A minibinder against an Enterococcus acetyltransferase

The binder covers a stretch of beta strands, together with the loops and helix beside them, on the [ribosomal protein bS18]-alanine N-acetyltransferase of Enterococcus. This surface mixes aromatic and aliphatic side chains with many acidic and polar ones. All structures and binding outcomes described here come from computation, not from measurement.

The target sequence: MKITSKHFFETTALATELHQVAENSYTYGSPWTVDQFIADIRNEQSEYLILEKAHIAGFLGYHQFLDEMEIFNLVVHTDEKHQGLGATLLKELFRVAEEDQMSQILLEVRVSNFSAQNLYLSHGFEIIARRKNYYQAPVEDALIMIKKVRPTLVK

The starting binder, 76 residues long: MSKKYKEKFREIFRELKGNYDNPKKRLELFYEFFELADELYEEAKKSGDEELLKKIDKLQKKNKKQLEDIEKEVKQ

Predicted starting complex, target first:
């Protein structure tokens, strides 16, 4: 089991696999088409932490801008759930955030997604806002969550 | 860097992700991005924040290729 970046993959092959993982994992299917994953993989602000076993078992897509990170996907393959892989991906993101001297990490989550909320809360995220009708199909509010990050004293 | 700049950049990136299939909208958002980055650069110059100046310069260089690619897309 290892975590790698988008740069070790051919773009179309990666997008196809990420779409497949997301399609099987989200209640309402993948939020993006394969072409939208291709576009995001090519986006210079987007990075990916890709957890591999025999295949892609999960991934965390995030955006890095100046001193901020924003998580836009945290996905664990349905067959790999209940093994702490979501926490493993989050902990790797925190290590990257410390190395890159980030100040904070943000995310949005459905108010009904208690499992994800509890994962984030137990890892130092706090709820800072609620956005009405943020999600569609079905319509639902989002919680905006933040984790403050401190640079590691070095070296 | 003030909270208002971070919020404005965040909004631009949110709209970008929502518009990957809309080249004209993406182009508008990238122009807004560079305009906002130029404003922040001038603020950092006035305050003498050399670390922020370097970060903004790197940020603009990273995104220049994407802007050029989008401009070509819109011409079609």

The binder's first helix supplies most of the starting interface. Its Phe9 and Phe13 rest on target Phe65, while its Lys6, Arg10 and Lys17 form salt bridges with target Asp67, Glu68 and Asp40, respectively. Tyr20 in the following loop and Leu59, Asn63 and Gln66 in the third helix extend the binder's footprint. Each candidate is made from, and compared with, the best design so far, which we call the template.

We begin with L40H, in the second helix. As far as predicted binding goes, this replacement is neutral. Leucine only grazes target Leu66, and histidine does the same, which suggests that neither contributes much here. The template stays as it is.

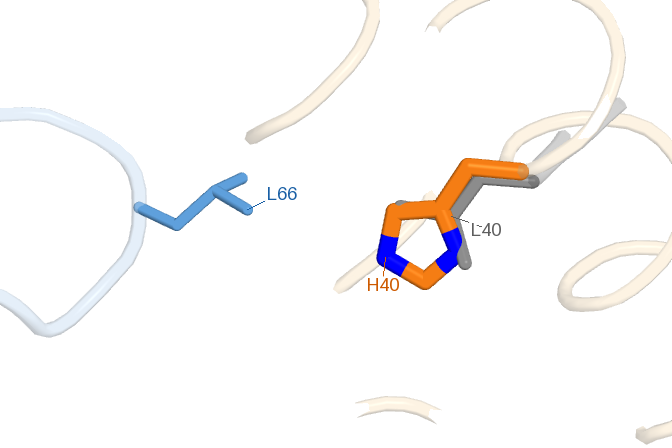
L40H beside target Leu66, with the old side chain in gray, the new one in orange and the target's residues in blue. Here and below, any dashes link polar atoms that lie close in one sampled model; the text counts only contacts that most of the models share.

Once F13E is introduced into the first helix, the binder is predicted to hold the target more loosely. Phenylalanine lies against target Gln45, His63 and Phe65, whereas the glutamate candidate cannot be placed reliably. The likely cost is trading an aromatic ring for a charge that prefers water. Phe13 stays.

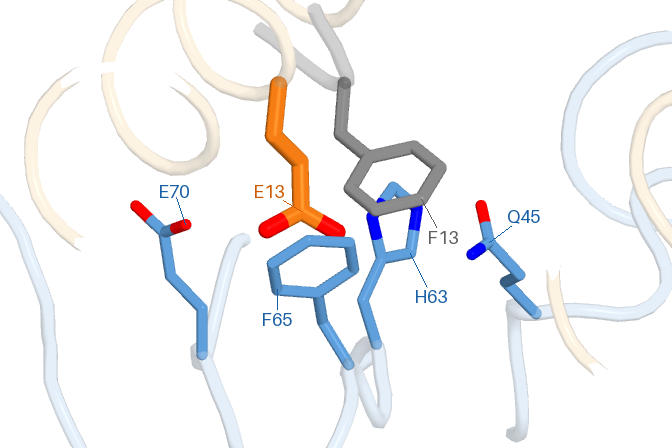
F13E with target Gln45, His63, Phe65 and Glu70.

The sequence containing K55R, in the third helix, is computed to bind far more tightly. Lysine hardly reaches target Leu66. Arginine lies against target Leu66 and Leu153 and hydrogen-bonds to the target backbone at Leu66, Asp100 and Gln101. Its longer reach and its guanidinium group, which can serve several carbonyls at once, plausibly outweigh the nearby positive charge of target Arg150. K55R enters the template.

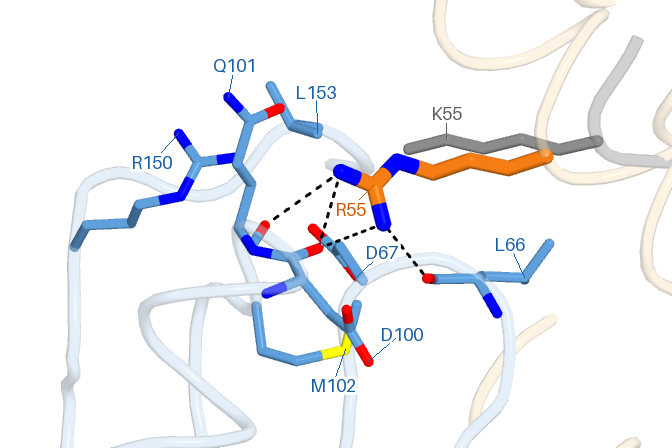
K55R among target Leu66, Asp100, Gln101, Arg150 and Leu153.

Taken alone, N63Y in the third helix is expected to bind less tightly than the template. Both asparagine and tyrosine touch and hydrogen-bond to target Gln45, so the local contacts do not explain the drop. Elsewhere, binder Phe13 loses target Gln45 and binder Lys17 loses target Trp32, perhaps because the ring shifts the whole binder. Asparagine is retained.

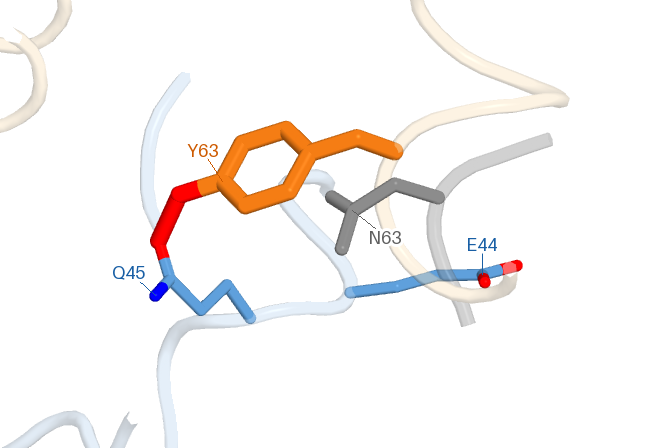
N63Y beside target Glu44 and Gln45.

For Q66D, further along the third helix, the computed effect on binding is favorable. Aspartate keeps the hydrogen bond that glutamine makes to the backbone of target Glu44 and also settles against that residue. This brings two negative charges together, so the contacts explain the gain only in part, although a closer fit may help. Q66D joins K55R in the template.

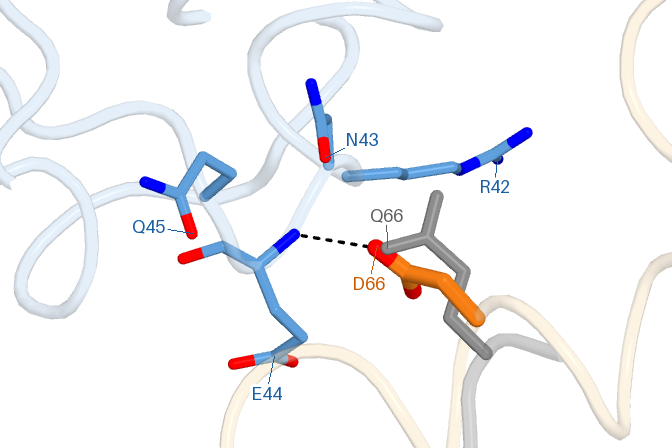
Q66D with target Arg42, Asn43, Glu44 and Gln45.

The binder bearing L40T in the second helix, with E51Q and L52N in the third, is predicted to stick far worse than the template. The new Gln51 hydrogen-bonds to target Gln101, but Thr40 and Asn52 give up the contacts that the leucines make with target Leu66, a faint one in the case of Leu52. A poorer hydrophobic setting for that target residue may be responsible, though the three effects cannot be separated. None is kept.

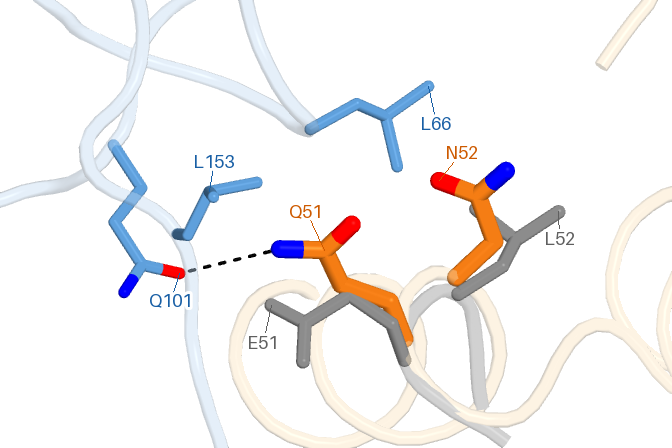
E51Q and L52N near target Leu66, Gln101 and Leu153.

Next comes N63R, which for modelled binding is strongly detrimental. The template's asparagine hydrogen-bonds to target Gln45, while the arginine candidate finds no dependable binding position. As with tyrosine, a large side chain may lack room among the present neighbors. The template is unchanged.

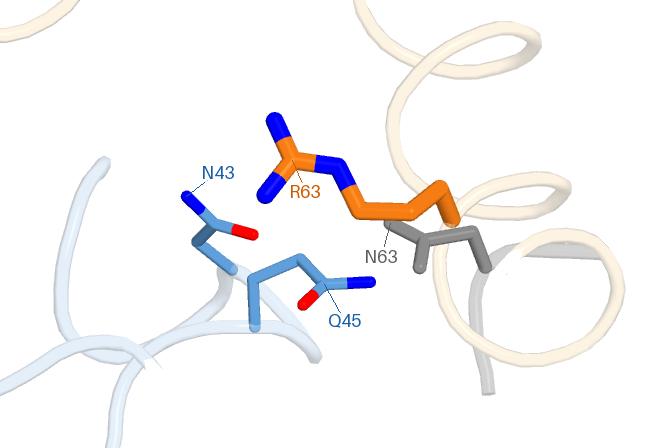
N63R beside target Asn43 and Gln45.

Once R14M in the first helix, D49V in a loop and E51H in the third helix are made together, predicted binding is much looser, and no trustworthy complex emerges. In the template, Arg14 forms salt bridges with target Glu70 and Glu108 and hydrogen-bonds to target Tyr134, whereas Asp49 and Glu51 only brush the target. Methionine cannot supply those salt bridges, making R14M the natural suspect, but no candidate isolates it. All three are dropped.

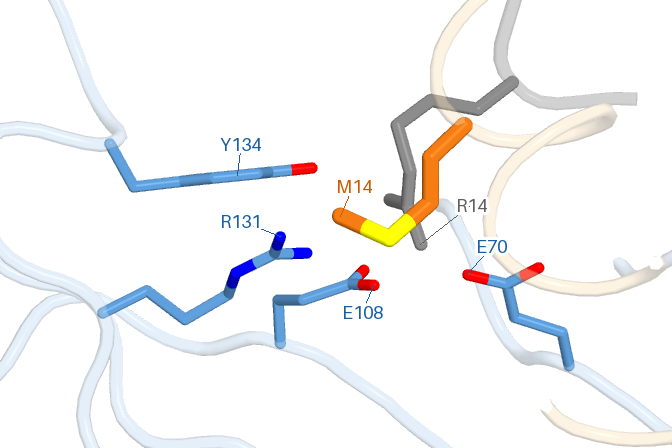
R14M with target Glu70, Glu108, Arg131 and Tyr134.

The sequence containing the loop replacements S2G and D49E, along with R10Y in the first helix, is computed to bind far more loosely. Tyr10 touches target Leu106 and hydrogen-bonds to target Glu68, but cannot reproduce arginine's salt bridge to that acid. Binder Gly2 makes only faint contact with target Val154, Glu49 remains peripheral, and Arg14 loses its salt bridges. Weaker charge pairing is a plausible cause, though the blame cannot be assigned to one replacement. None is carried forward.

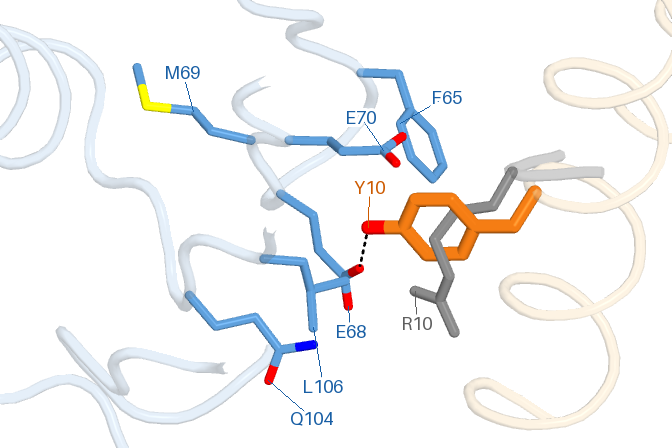
R10Y among target Phe65, Glu68, Glu70 and Leu106.

On its own, F9E in the first helix is expected to bind much less tightly than the template. Phenylalanine covers target Phe65 and Leu66, and with glutamate the binder has no convincing placement. A carboxylate pressed onto these nonpolar residues would shed water without gaining a partner, which probably explains the loss. Phe9 stays.

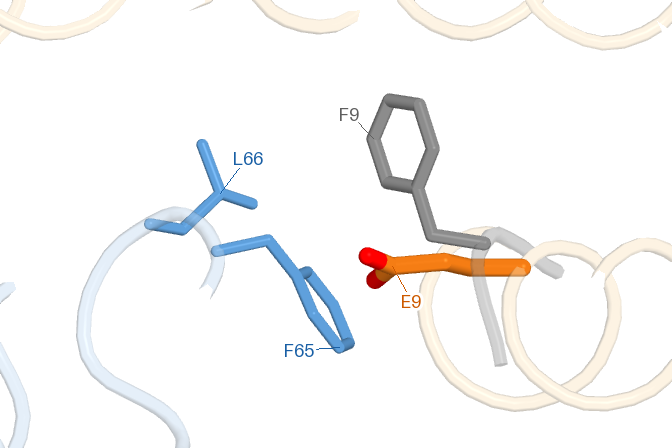
F9E, laid onto the earlier design's pose, beside target Phe65 and Leu66.

For K17S, near the end of the first helix, the predicted effect is very unfavorable. Lysine lays its chain along target Trp32, His63 and Phe72 and pairs its charged tip with target Asp40. Serine manages only a hydrogen bond to target Asn43, and binder Tyr20 loses its hydrogen bonds as well. The site appears to reward both length and positive charge, and lysine is retained.

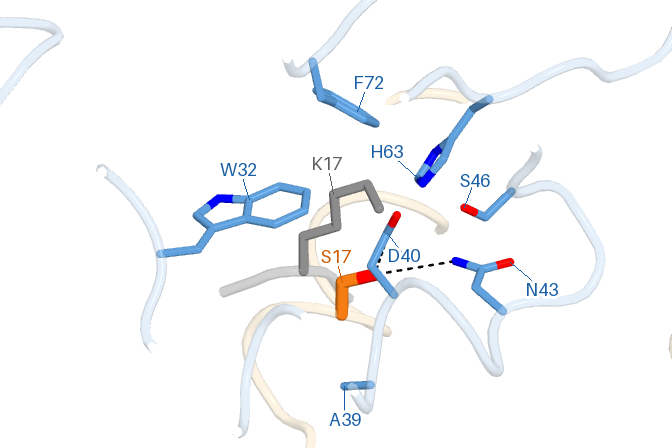
K17S among target Trp32, Asp40, Asn43, His63 and Phe72.

The binder bearing L59F, in the third helix, is modelled as sticking worse than the template. Both side chains lie on target Phe65 and Leu66, so the ring gains no new partner, while binder Arg14 loses its salt bridge to target Glu70. The added bulk may alter how the binder sits. The replacement is dropped.

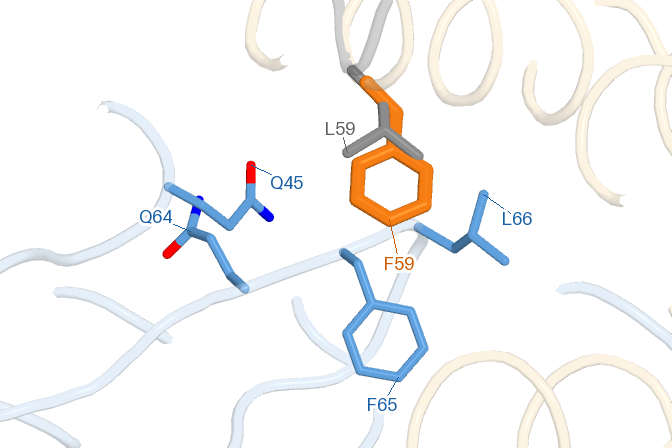
L59F with target Gln45, Gln64, Phe65 and Leu66.

At the same position, L59T is detrimental to predicted binding. Threonine keeps contact with target Phe65 and adds a backbone hydrogen bond to target Gln45, but no longer reaches target Leu66, which binder Phe9 also loses. In this template, the smaller residue seems to surrender hydrophobic contact without enough in return. Leucine is retained.

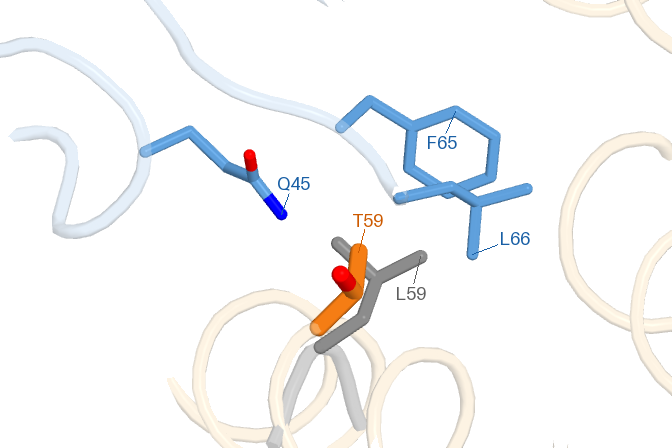
L59T with target Gln45, Phe65 and Leu66.

Taken alone, K62R in the third helix is expected to bind about as tightly as the template. Arginine preserves lysine's contact with target Glu44 and its salt bridge to target Glu47, adding a hydrogen bond to the Glu44 backbone. Either positive residue seems adequate beside these acids, and the template keeps lysine.

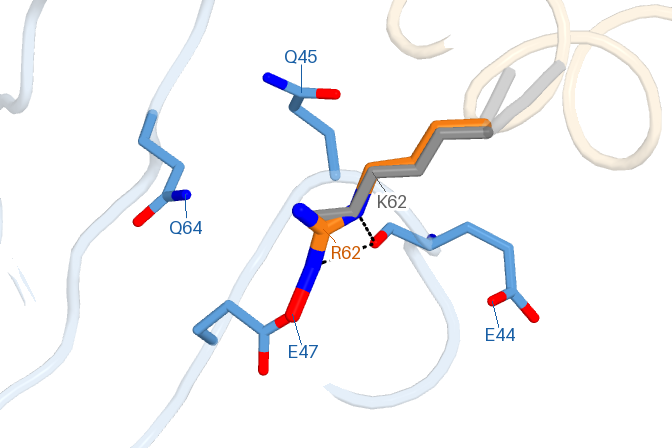
K62R beside target Glu44, Gln45, Glu47 and Gln64.

For R10E, in the first helix, the computed effect is strongly unfavorable. Arginine touches target Phe65 and forms a salt bridge with target Glu68, whereas the glutamate candidate has no reliable position on the target. Reversing the charge probably turns attraction into repulsion. Arg10 stays.

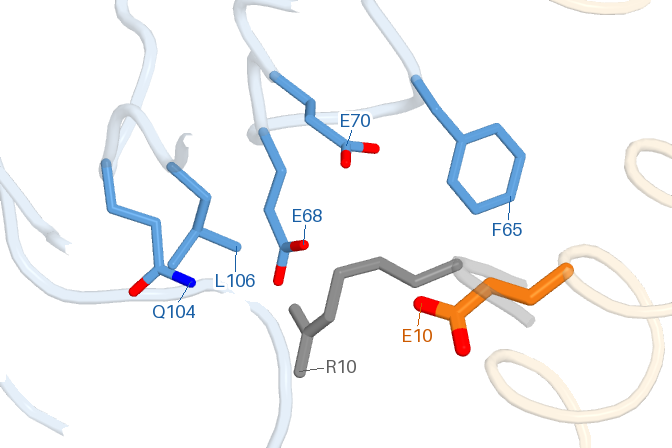
R10E among target Phe65, Glu68, Glu70 and Leu106.

The binder bearing Y20L in the loop after the first helix, with L59G and N63R in the third helix, is predicted to stick better than the template. Leu20 gives up tyrosine's hydrogen bonds but lies against target Trp32 and Gln36 as well as Ala39 and Asp40. Gly59 scarcely meets target Phe65. Binder Arg63 now rests on that ring and hydrogen-bonds to target Gln45 and the backbone of target Gln64.

Recall that N63R alone is strongly detrimental in the predictions. Removing the side chain at binder position 59 may make room for the arginine, although this is an inference and Y20L could also contribute. All three enter the template together.

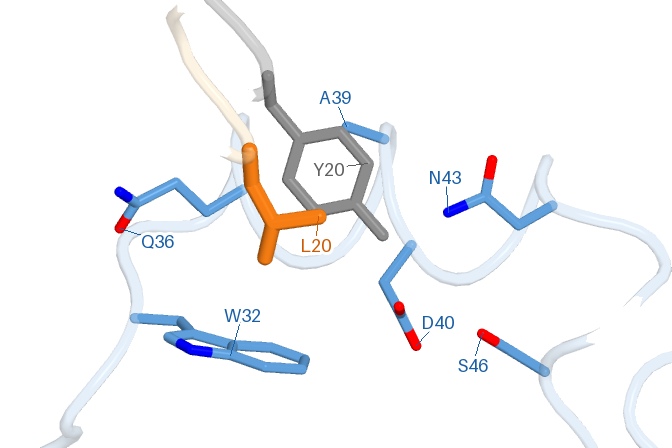
Y20L among target Trp32, Gln36, Ala39, Asp40 and Asn43.

As far as computed binding goes, the loop replacement D21T is neutral. Threonine rests on target Gln36, which aspartate only skims, but binder Leu20 loses contact with target Ala39. The two small changes may cancel, and the template keeps aspartate.

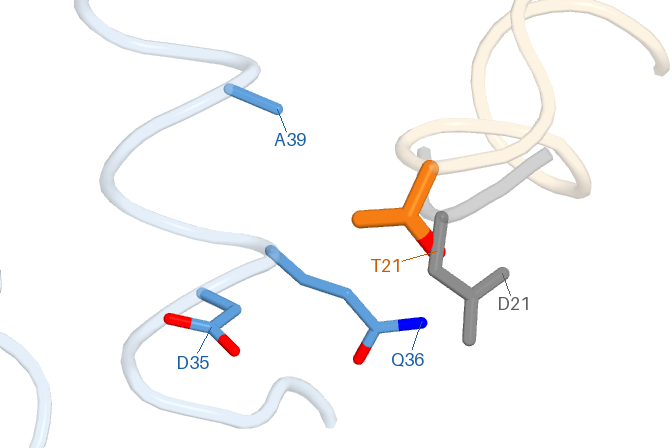
D21T near target Asp35, Gln36 and Ala39.

Once D66N is made in the third helix, the binder is predicted to bind more loosely. Asparagine still touches target Asn43 and Glu44 but lacks aspartate's hydrogen bonds to the target backbone at Glu44 and Gln45. Binder Lys62 also loses its salt bridge to target Glu47, and binder Arg63 its hydrogen bond to target Gln45. Since aspartate outperforms both glutamine and asparagine here, a carboxylate accepting backbone hydrogen bonds seems worth the nearby negative charge. Asp66 stays.

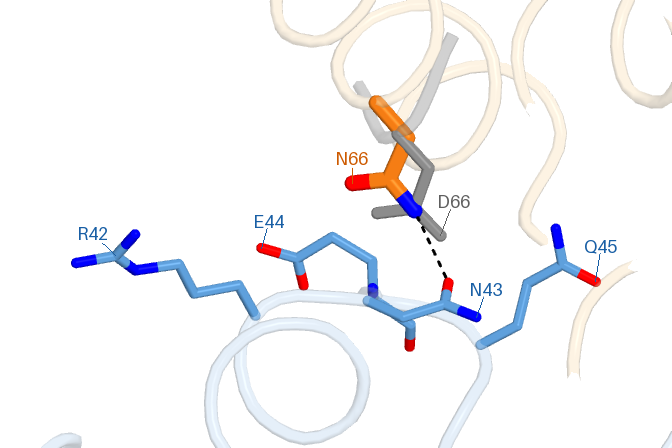
D66N with target Arg42, Asn43, Glu44 and Gln45.

The best design overall carries Y20L, K55R, L59G, N63R and Q66D. It is predicted to bind far better than the starting binder, and its interface is modelled with confidence.

Its sequence: MSKKYKEKFREIFRELKGNLDNPKKRLELFYEFFELADELYEEAKKSGDEELLKRIDKGQKKRKKDLEDIEKEVKQ

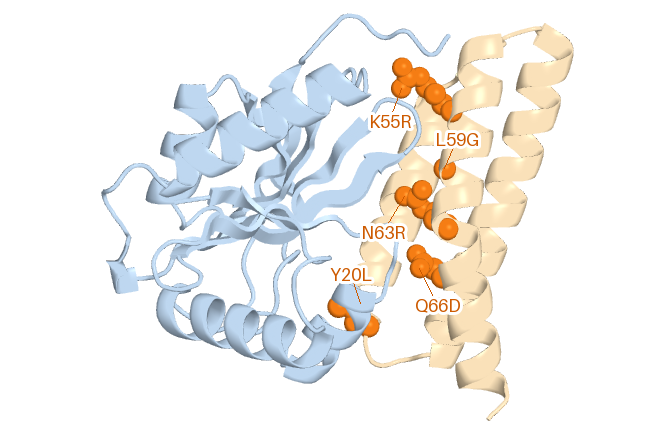
The whole final complex, with the target in pale blue, the binder in pale orange and the side chains that differ from the start as orange spheres.

Against this target, the predictions favor a hydrophobic center, with binder Phe9 and Phe13 on target Phe65, flanked by long positive side chains. Binder Arg10 pairs with target Glu68, and binder Lys17 crosses aromatic residues to reach target Asp40. Binder Arg14 also appears worth keeping, though it is replaced only in combination. At the edges, the predictions favor side chains that hydrogen-bond to the target's backbone, especially binder Arg55 and Asp66, while position 62 accepts either lysine or arginine.

The binder's Leu20, Gly59 and Arg63 are favored as a set. The predictions argue against acids at binder positions 9, 10 and 13, a short side chain at 17, a neutral amide at 66, phenylalanine or threonine as a lone replacement at 59, and a large residue at 63 without the accompanying replacements.